# A nanobody on the acidic, greasy face of a DUF4032 domain

The patch of target covered by this nanobody is built mostly from helices, with two loops at its edges. Greasy and aromatic side chains fill much of it, and acidic residues sit among them and at the rim. A binder here has to bury oily surface while staying on good terms with negative charge. The target is a DUF4032 domain-containing protein from Spirochaetia. Everything below, structures and outcomes alike, was computed by prediction models and not measured, so treat it as reasoned guesswork.

Target sequence: MQNNDLHKKESIEFLIKNTDMFLDADYEKLASQIEGHRYFLGKNLQMPITWDEAVYSWMSNLYEPISQVMETWTTQMSFPGKRKADLFFEVCDHLYYLSVAKQSEVNAYDAVLDYNAQYGKTLGRILAKLMSFNHAA

Starting nanobody: QVQLQESGGGLVQAGGSLRLSCAASGSTPRIFSMGWYRQAPGKLRELVAAITPFGGTKYADSVKGRFTISRDNAKNTVYLQMNSLKAEDTAVYYCNADYVGSYLARSYWGQGTQVTVSS

Numbering runs sequentially along each chain as shown, not by an antibody scheme. On the target, Leu41, Leu45, Met47, Leu62, Leu95 and Tyr96 supply much of the greasy surface, while Asp52, Glu53 and Glu105 supply the negative charge. In the starting model, the nanobody's CDR1 and CDR2 covered the region around Met47 and Glu53, and its CDR3 reached across to Leu62, Tyr96 and Glu105. Each variant below was built on the parent, meaning the best design up to that point.

1. Here Phe54Gly, in CDR2, was examined. Binding to the target was predicted to be greatly diminished by it, so the parent stayed as it was. Phe54 had rested against the target's Asp52, Glu53 and Tyr56, and its backbone hydrogen-bonded to Glu53. With glycine, the model no longer settled on a trustworthy placement of the complex. A likely reason is that glycine has no side chain to replace the broad aromatic surface lost.

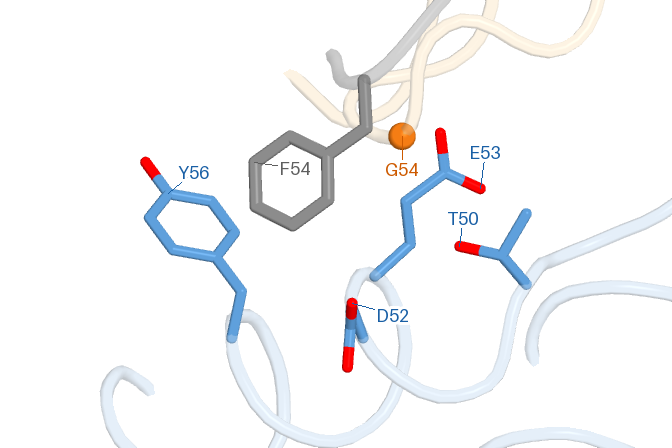
Phe54Gly laid onto the earlier design's pose, with the old side chain in gray, the new residue in orange and target residues Thr50, Asp52, Glu53 and Tyr56 in blue. These views use one predicted model apiece and draw its polar contacts as dashes; only those that persist from model to model count as bonds in the text.

2. Scoring of Leu104Phe, in CDR3, against the target placed it far above the parent in predicted binding, and it was carried forward. Leu104 had touched only the target's Glu105. Phe104 spread over Gln103, Ser104 and Glu105, probably because its flat ring offers more surface to this loop. Elsewhere, the nanobody's Arg30 gained a salt bridge with Glu105, and the backbone of Ser102 gained a hydrogen bond to His37, while Val100 lost its contact with Phe40 and its backbone hydrogen bond to Asn61.

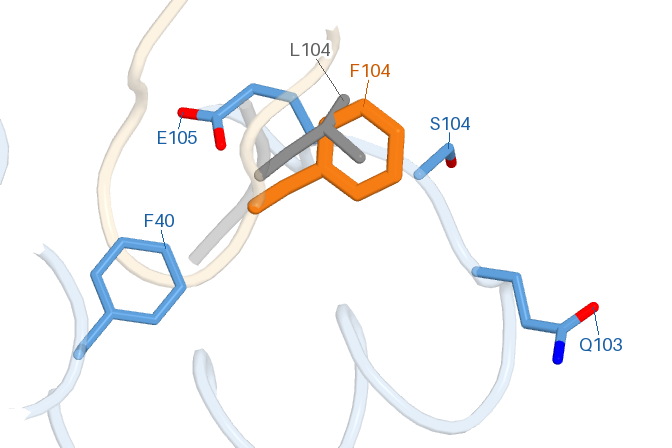
Leu104Phe beside target residues Phe40, Gln103, Ser104 and Glu105.

3. Introduced into the parent, Lys58Tyr/Gly101Met/Ser102Trp was predicted to produce a large loss in binding to the target, and it was dropped. In the parent, the side chain of Lys58 in CDR2 hydrogen-bonded to the backbone of Gln46 and lay on Met47. In CDR3, Gly101 made only slight contacts, while Ser102 touched Leu62 and Leu95 and hydrogen-bonded through its backbone to His37 and Glu105. The variant gave no reliable pose. Three larger side chains may have been too bulky for the space available, but the trial cannot say which one mattered.

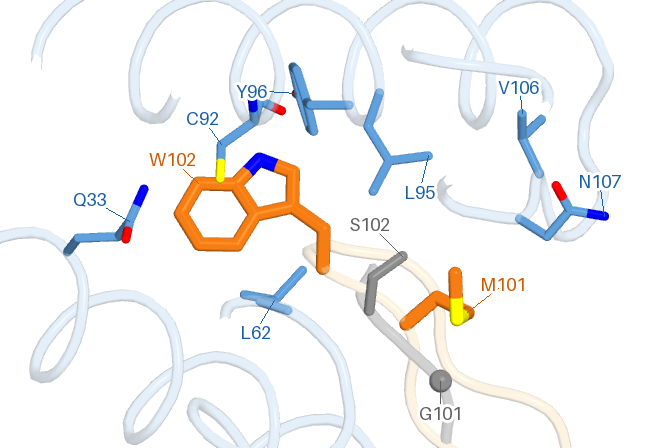
Ser102Trp and Gly101Met in CDR3, near target residues Gln33, Leu62, Cys92, Leu95, Tyr96, Val106 and Asn107.

4. Here Ser33Val/Pro53Ile/Ser102Gly was examined. Binding to the target was predicted to be enhanced by it, and the variant became the parent. In CDR1, Ser33 had only grazed Leu45, whereas Val33 lay against both Leu45 and Met47. In CDR2, Pro53 had made slight contact with Glu53, whereas Ile53 sat against Tyr56. In CDR3, Gly102 kept the backbone hydrogen bond to His37 but gave up the one to Glu105 and the contacts with Leu62 and Leu95. The two added greasy contacts plausibly helped, though the three substitutions were never separated.

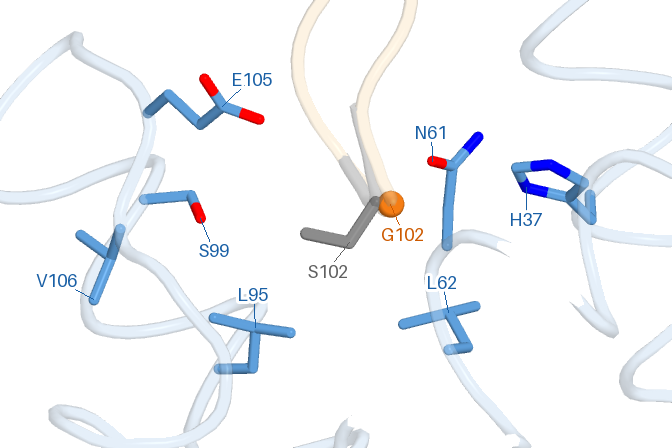
Ser102Gly in CDR3, with target residues His37, Asn61, Leu62, Leu95, Ser99, Glu105 and Val106.

5. Scoring of Gly56Thr, in CDR2, against the target placed it below the parent in predicted binding, and it was not kept. Gly56 had made little contact with Met47 and Glu53. Thr56 gained a hydrogen bond to Glu53, yet the model lost Arg30's salt bridge with Glu105, Phe32's contact with Ile49 and Ala105's contact with Asn44. One new polar bond apparently did not repay those losses.

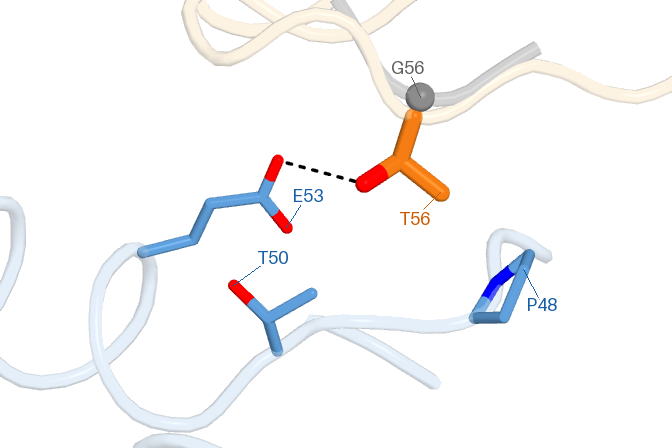
Gly56Thr near target residues Pro48, Thr50 and Glu53.

6. Introduced into the parent, Gly55Gln/Asp98Tyr/Gly101Pro was predicted to produce a large loss in binding to the target, and the parent stood. Gln55, in CDR2, found no lasting partner on the target. In CDR3, Tyr98 stayed on Leu45, as Asp98 had, and Pro101 newly touched Glu105. Meanwhile, Phe54 lost its backbone hydrogen bond to Glu53, and both Arg30 and Tyr99 lost their links to Glu105, although Arg106 formed a salt bridge there. The lost polar links may have contributed, but no single substitution can be blamed.

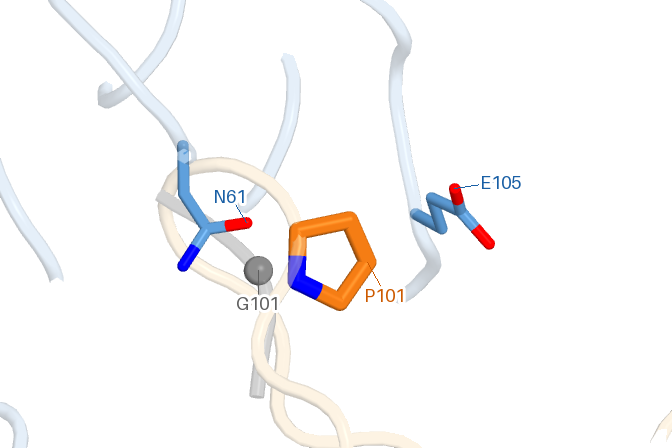
Gly101Pro in CDR3, beside target residues Asn61 and Glu105.

7. Here Gly101Arg was examined. Binding to the target was predicted to be essentially unaffected by it, so the parent was retained. Gly101 had only skimmed the target, while Arg101 reached Glu105 and formed a salt bridge, as opposite charges should. But Arg30 lost its own salt bridge with Glu105, and the backbone hydrogen bond from Gly102 to His37 disappeared. The simplest reading is an exchange of one charge pair for another.

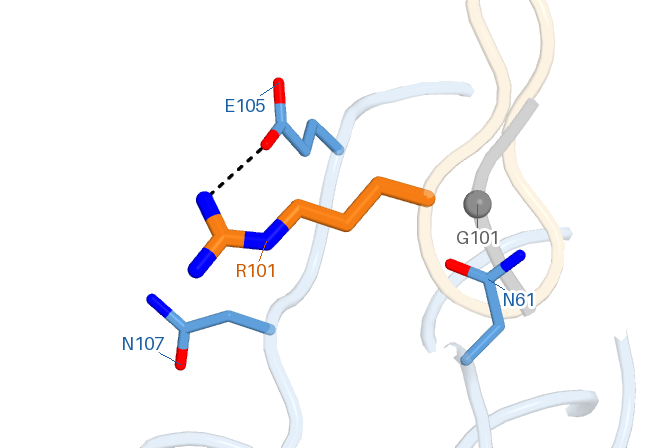
Gly101Arg near target residues Asn61, Glu105 and Asn107.

8. Scoring of Thr52Glu, in CDR2, against the target placed it far below the parent in predicted binding, and it was discarded. Thr52 had touched Met47 and Glu53 and hydrogen-bonded to Glu53. The replacement set a second negative charge close to the target's Glu53, and repulsion between them is the probable cause. Nearby, Phe32 lost Ile49, Val33 lost Leu45, and the backbone of Phe54 lost its hydrogen bond to Glu53.

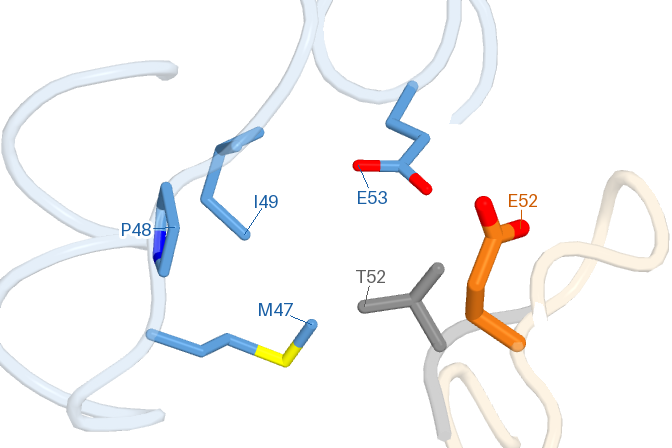
Thr52Glu facing target residues Met47, Pro48, Ile49 and Glu53.

9. Introduced into the parent, Phe32Val/Thr52Gly/Tyr103Lys was predicted to produce a large loss in binding to the target, and it went no further. Phe32, in CDR1, had covered Leu41, Leu45, Ile49, Glu53 and Ser57. Thr52 had held Glu53 by a hydrogen bond, and Tyr103, in CDR3, had lain on Leu62, Leu95 and Tyr96. No dependable pose remained. Cutting back two side chains and putting a charge where an aromatic ring had met greasy residues probably hurt together, but their shares are unknown.

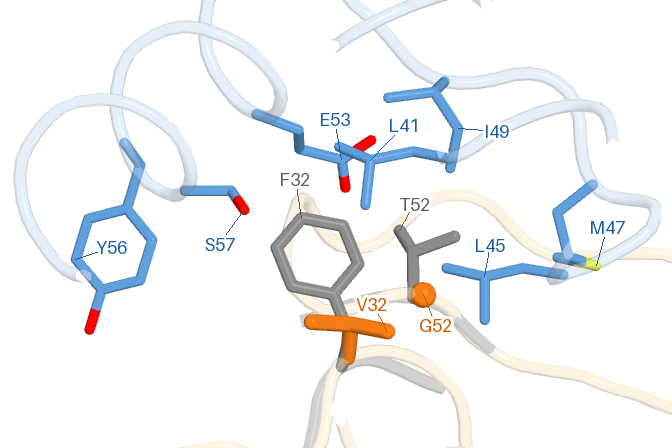
Phe32Val and Thr52Gly laid onto the earlier design's pose, with target residues Leu41, Leu45, Met47, Ile49, Glu53, Tyr56 and Ser57.

10. Here Ile53Glu, in CDR2, was examined. Binding to the target was predicted to be greatly diminished by it, and the isoleucine stayed. Ile53 had rested on the target's Tyr56, a contact that glutamate nearly gave up. A charged side chain is a poor match for that aromatic surface. Arg30's salt bridge with Glu105 and Phe32's contacts with Leu41 and Ile49 were lost as well.

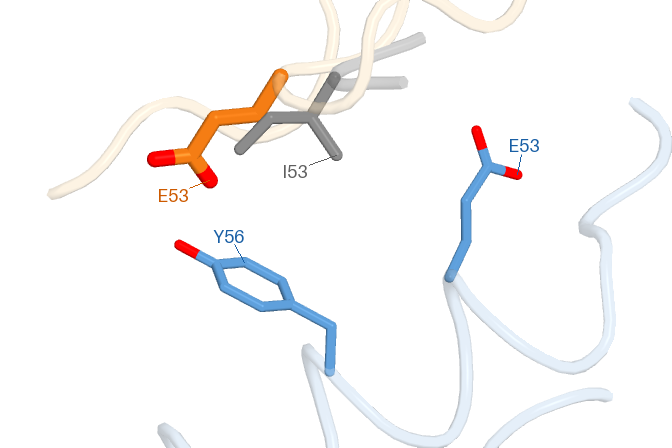
Ile53Glu on the binder, near the target's own Glu53 and Tyr56.

11. Scoring of Tyr99Phe, in CDR3, against the target placed it about level with the parent in predicted binding, so nothing changed. Tyr99 had touched and hydrogen-bonded to Glu105. Phe99, lacking the hydroxyl, had no stable contact with the target. Arg30's salt bridge with Glu105 went too, while Tyr103 gained a hydrogen bond to the backbone of Cys92. That gain may have offset part of the loss, though the contacts do not fully explain the even result.

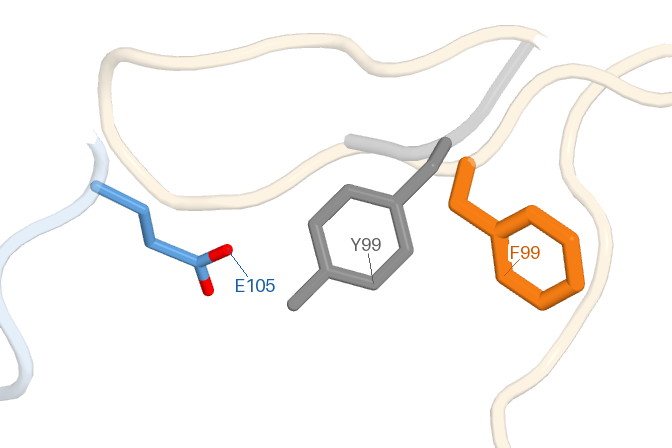
Tyr99Phe beside target residue Glu105.

12. Introduced into the parent, Ala50Tyr/Gly101Lys/Tyr103Met was predicted to produce a large loss in binding to the target, and it was set aside. Ala50, in CDR2, had fitted against Met47, Gly101 had made slight contacts, and Tyr103 had covered Leu62, Leu95 and Tyr96. The model offered no convincing pose. Tyrosine's bulk at position 50 and the missing aromatic ring at 103 are both reasonable suspects, and the trial does not separate them.

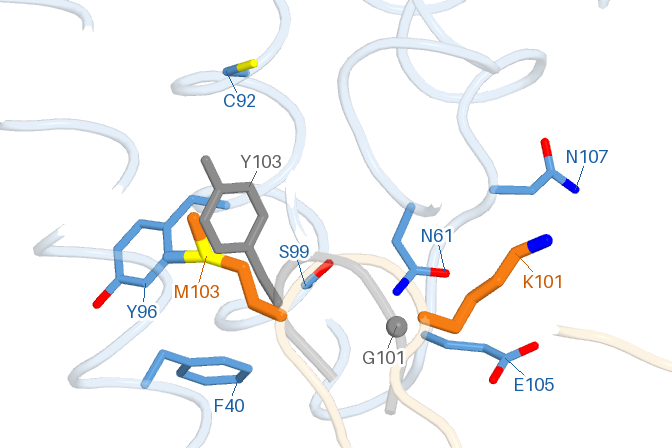
Tyr103Met and Gly101Lys in CDR3, with target residues Phe40, Asn61, Cys92, Tyr96, Ser99, Glu105 and Asn107.

13. Here Asp98Lys, in CDR3, was examined. Binding to the target was predicted to be enhanced by it, and it was carried forward. Both Asp98 and Lys98 lay against Leu45, so the direct contact hardly explains the gain. Replacing a negative charge with a positive one may simply suit a surface rich in acidic residues, although no salt bridge from Lys98 appeared. Tyr103 also gained His37 and Phe40, and Phe104 regained Gln103, while Phe32 lost Leu41 and Ile49.

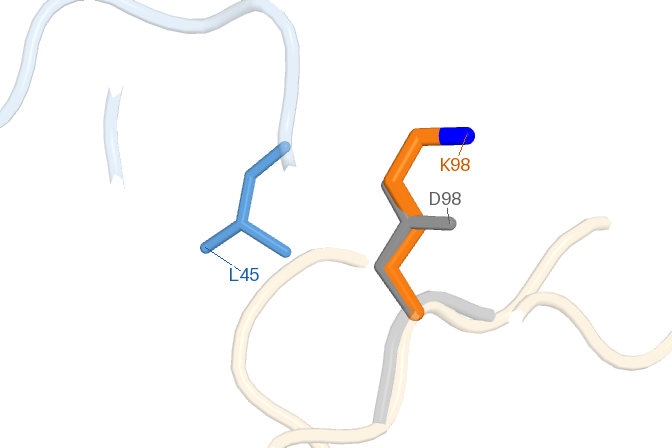
Asp98Lys against target residue Leu45.

14. Scoring of Val100Asp, in CDR3, against the target placed it below the parent in predicted binding, and the valine was kept. Val100 had nestled against Leu41 and Leu45. Asp100 instead hydrogen-bonded to Ser57 and Asn61, but the greasy contacts vanished, and Tyr103 lost His37 and Phe40. Placing a charge beside leucines probably cost more than the new hydrogen bonds returned.

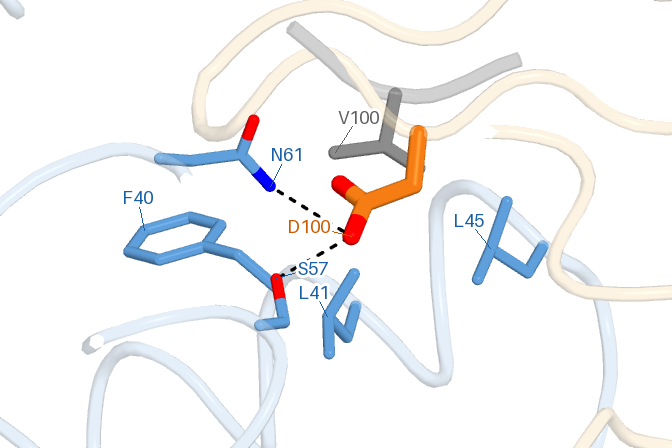
Val100Asp near target residues Phe40, Leu41, Leu45, Ser57 and Asn61.

15. Introduced into the parent, Ile51Leu, in CDR2, was predicted to produce no real net change in binding to the target, and the parent stayed in place. Both side chains made only slight contact with Met47. They are also similar in size and greasiness, which fits the even result.

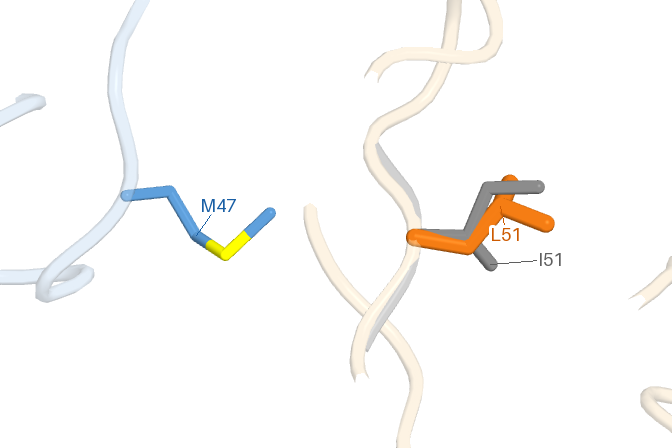
Ile51Leu near target residue Met47.

The best design overall was therefore the one that emerged from the Asp98Lys trial. It carries Ser33Val, Pro53Ile, Asp98Lys, Ser102Gly and Leu104Phe, and its predicted binding is far better than that of the starting nanobody.

Final nanobody: QVQLQESGGGLVQAGGSLRLSCAASGSTPRIFVMGWYRQAPGKLRELVAAITIFGGTKYADSVKGRFTISRDNAKNTVYLQMNSLKAEDTAVYYCNAKYVGGYFARSYWGQGTQVTVSS

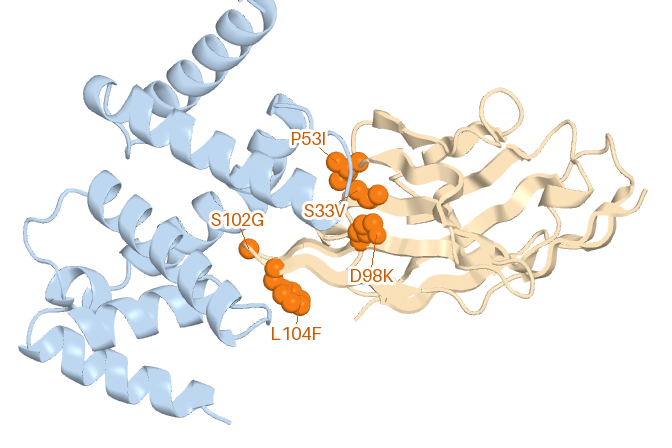
The whole final complex, with the target in pale blue, the nanobody in pale orange and the side chains that differ from the start as orange spheres.

What does this target want from a binder? The predictions favor an aromatic residue at position 54, over Asp52, Glu53 and Tyr56, and another at 104, along the loop from Gln103 to Glu105. They favor a greasy side chain at 100, against Leu41 and Leu45, and at 53, against Tyr56. Valine at 33 looks sensible beside Leu45 and Met47, but it was tested only in company, as was glycine at 102. Position 52 suits a small polar residue that can hydrogen-bond to Glu53, and lysine is preferred to aspartate at 98.

Phe32, Ala50, Lys58 and Tyr103 are best left alone: they changed only within combinations that fared badly, so their individual worth is likely but unproven. Positions 51, 99 and 101 have some freedom, since leucine, phenylalanine and arginine respectively made little difference there. Above all, the predictions advise against adding acidic side chains at 52, 53 or 100, and against trading greasy contact for a lone new hydrogen bond.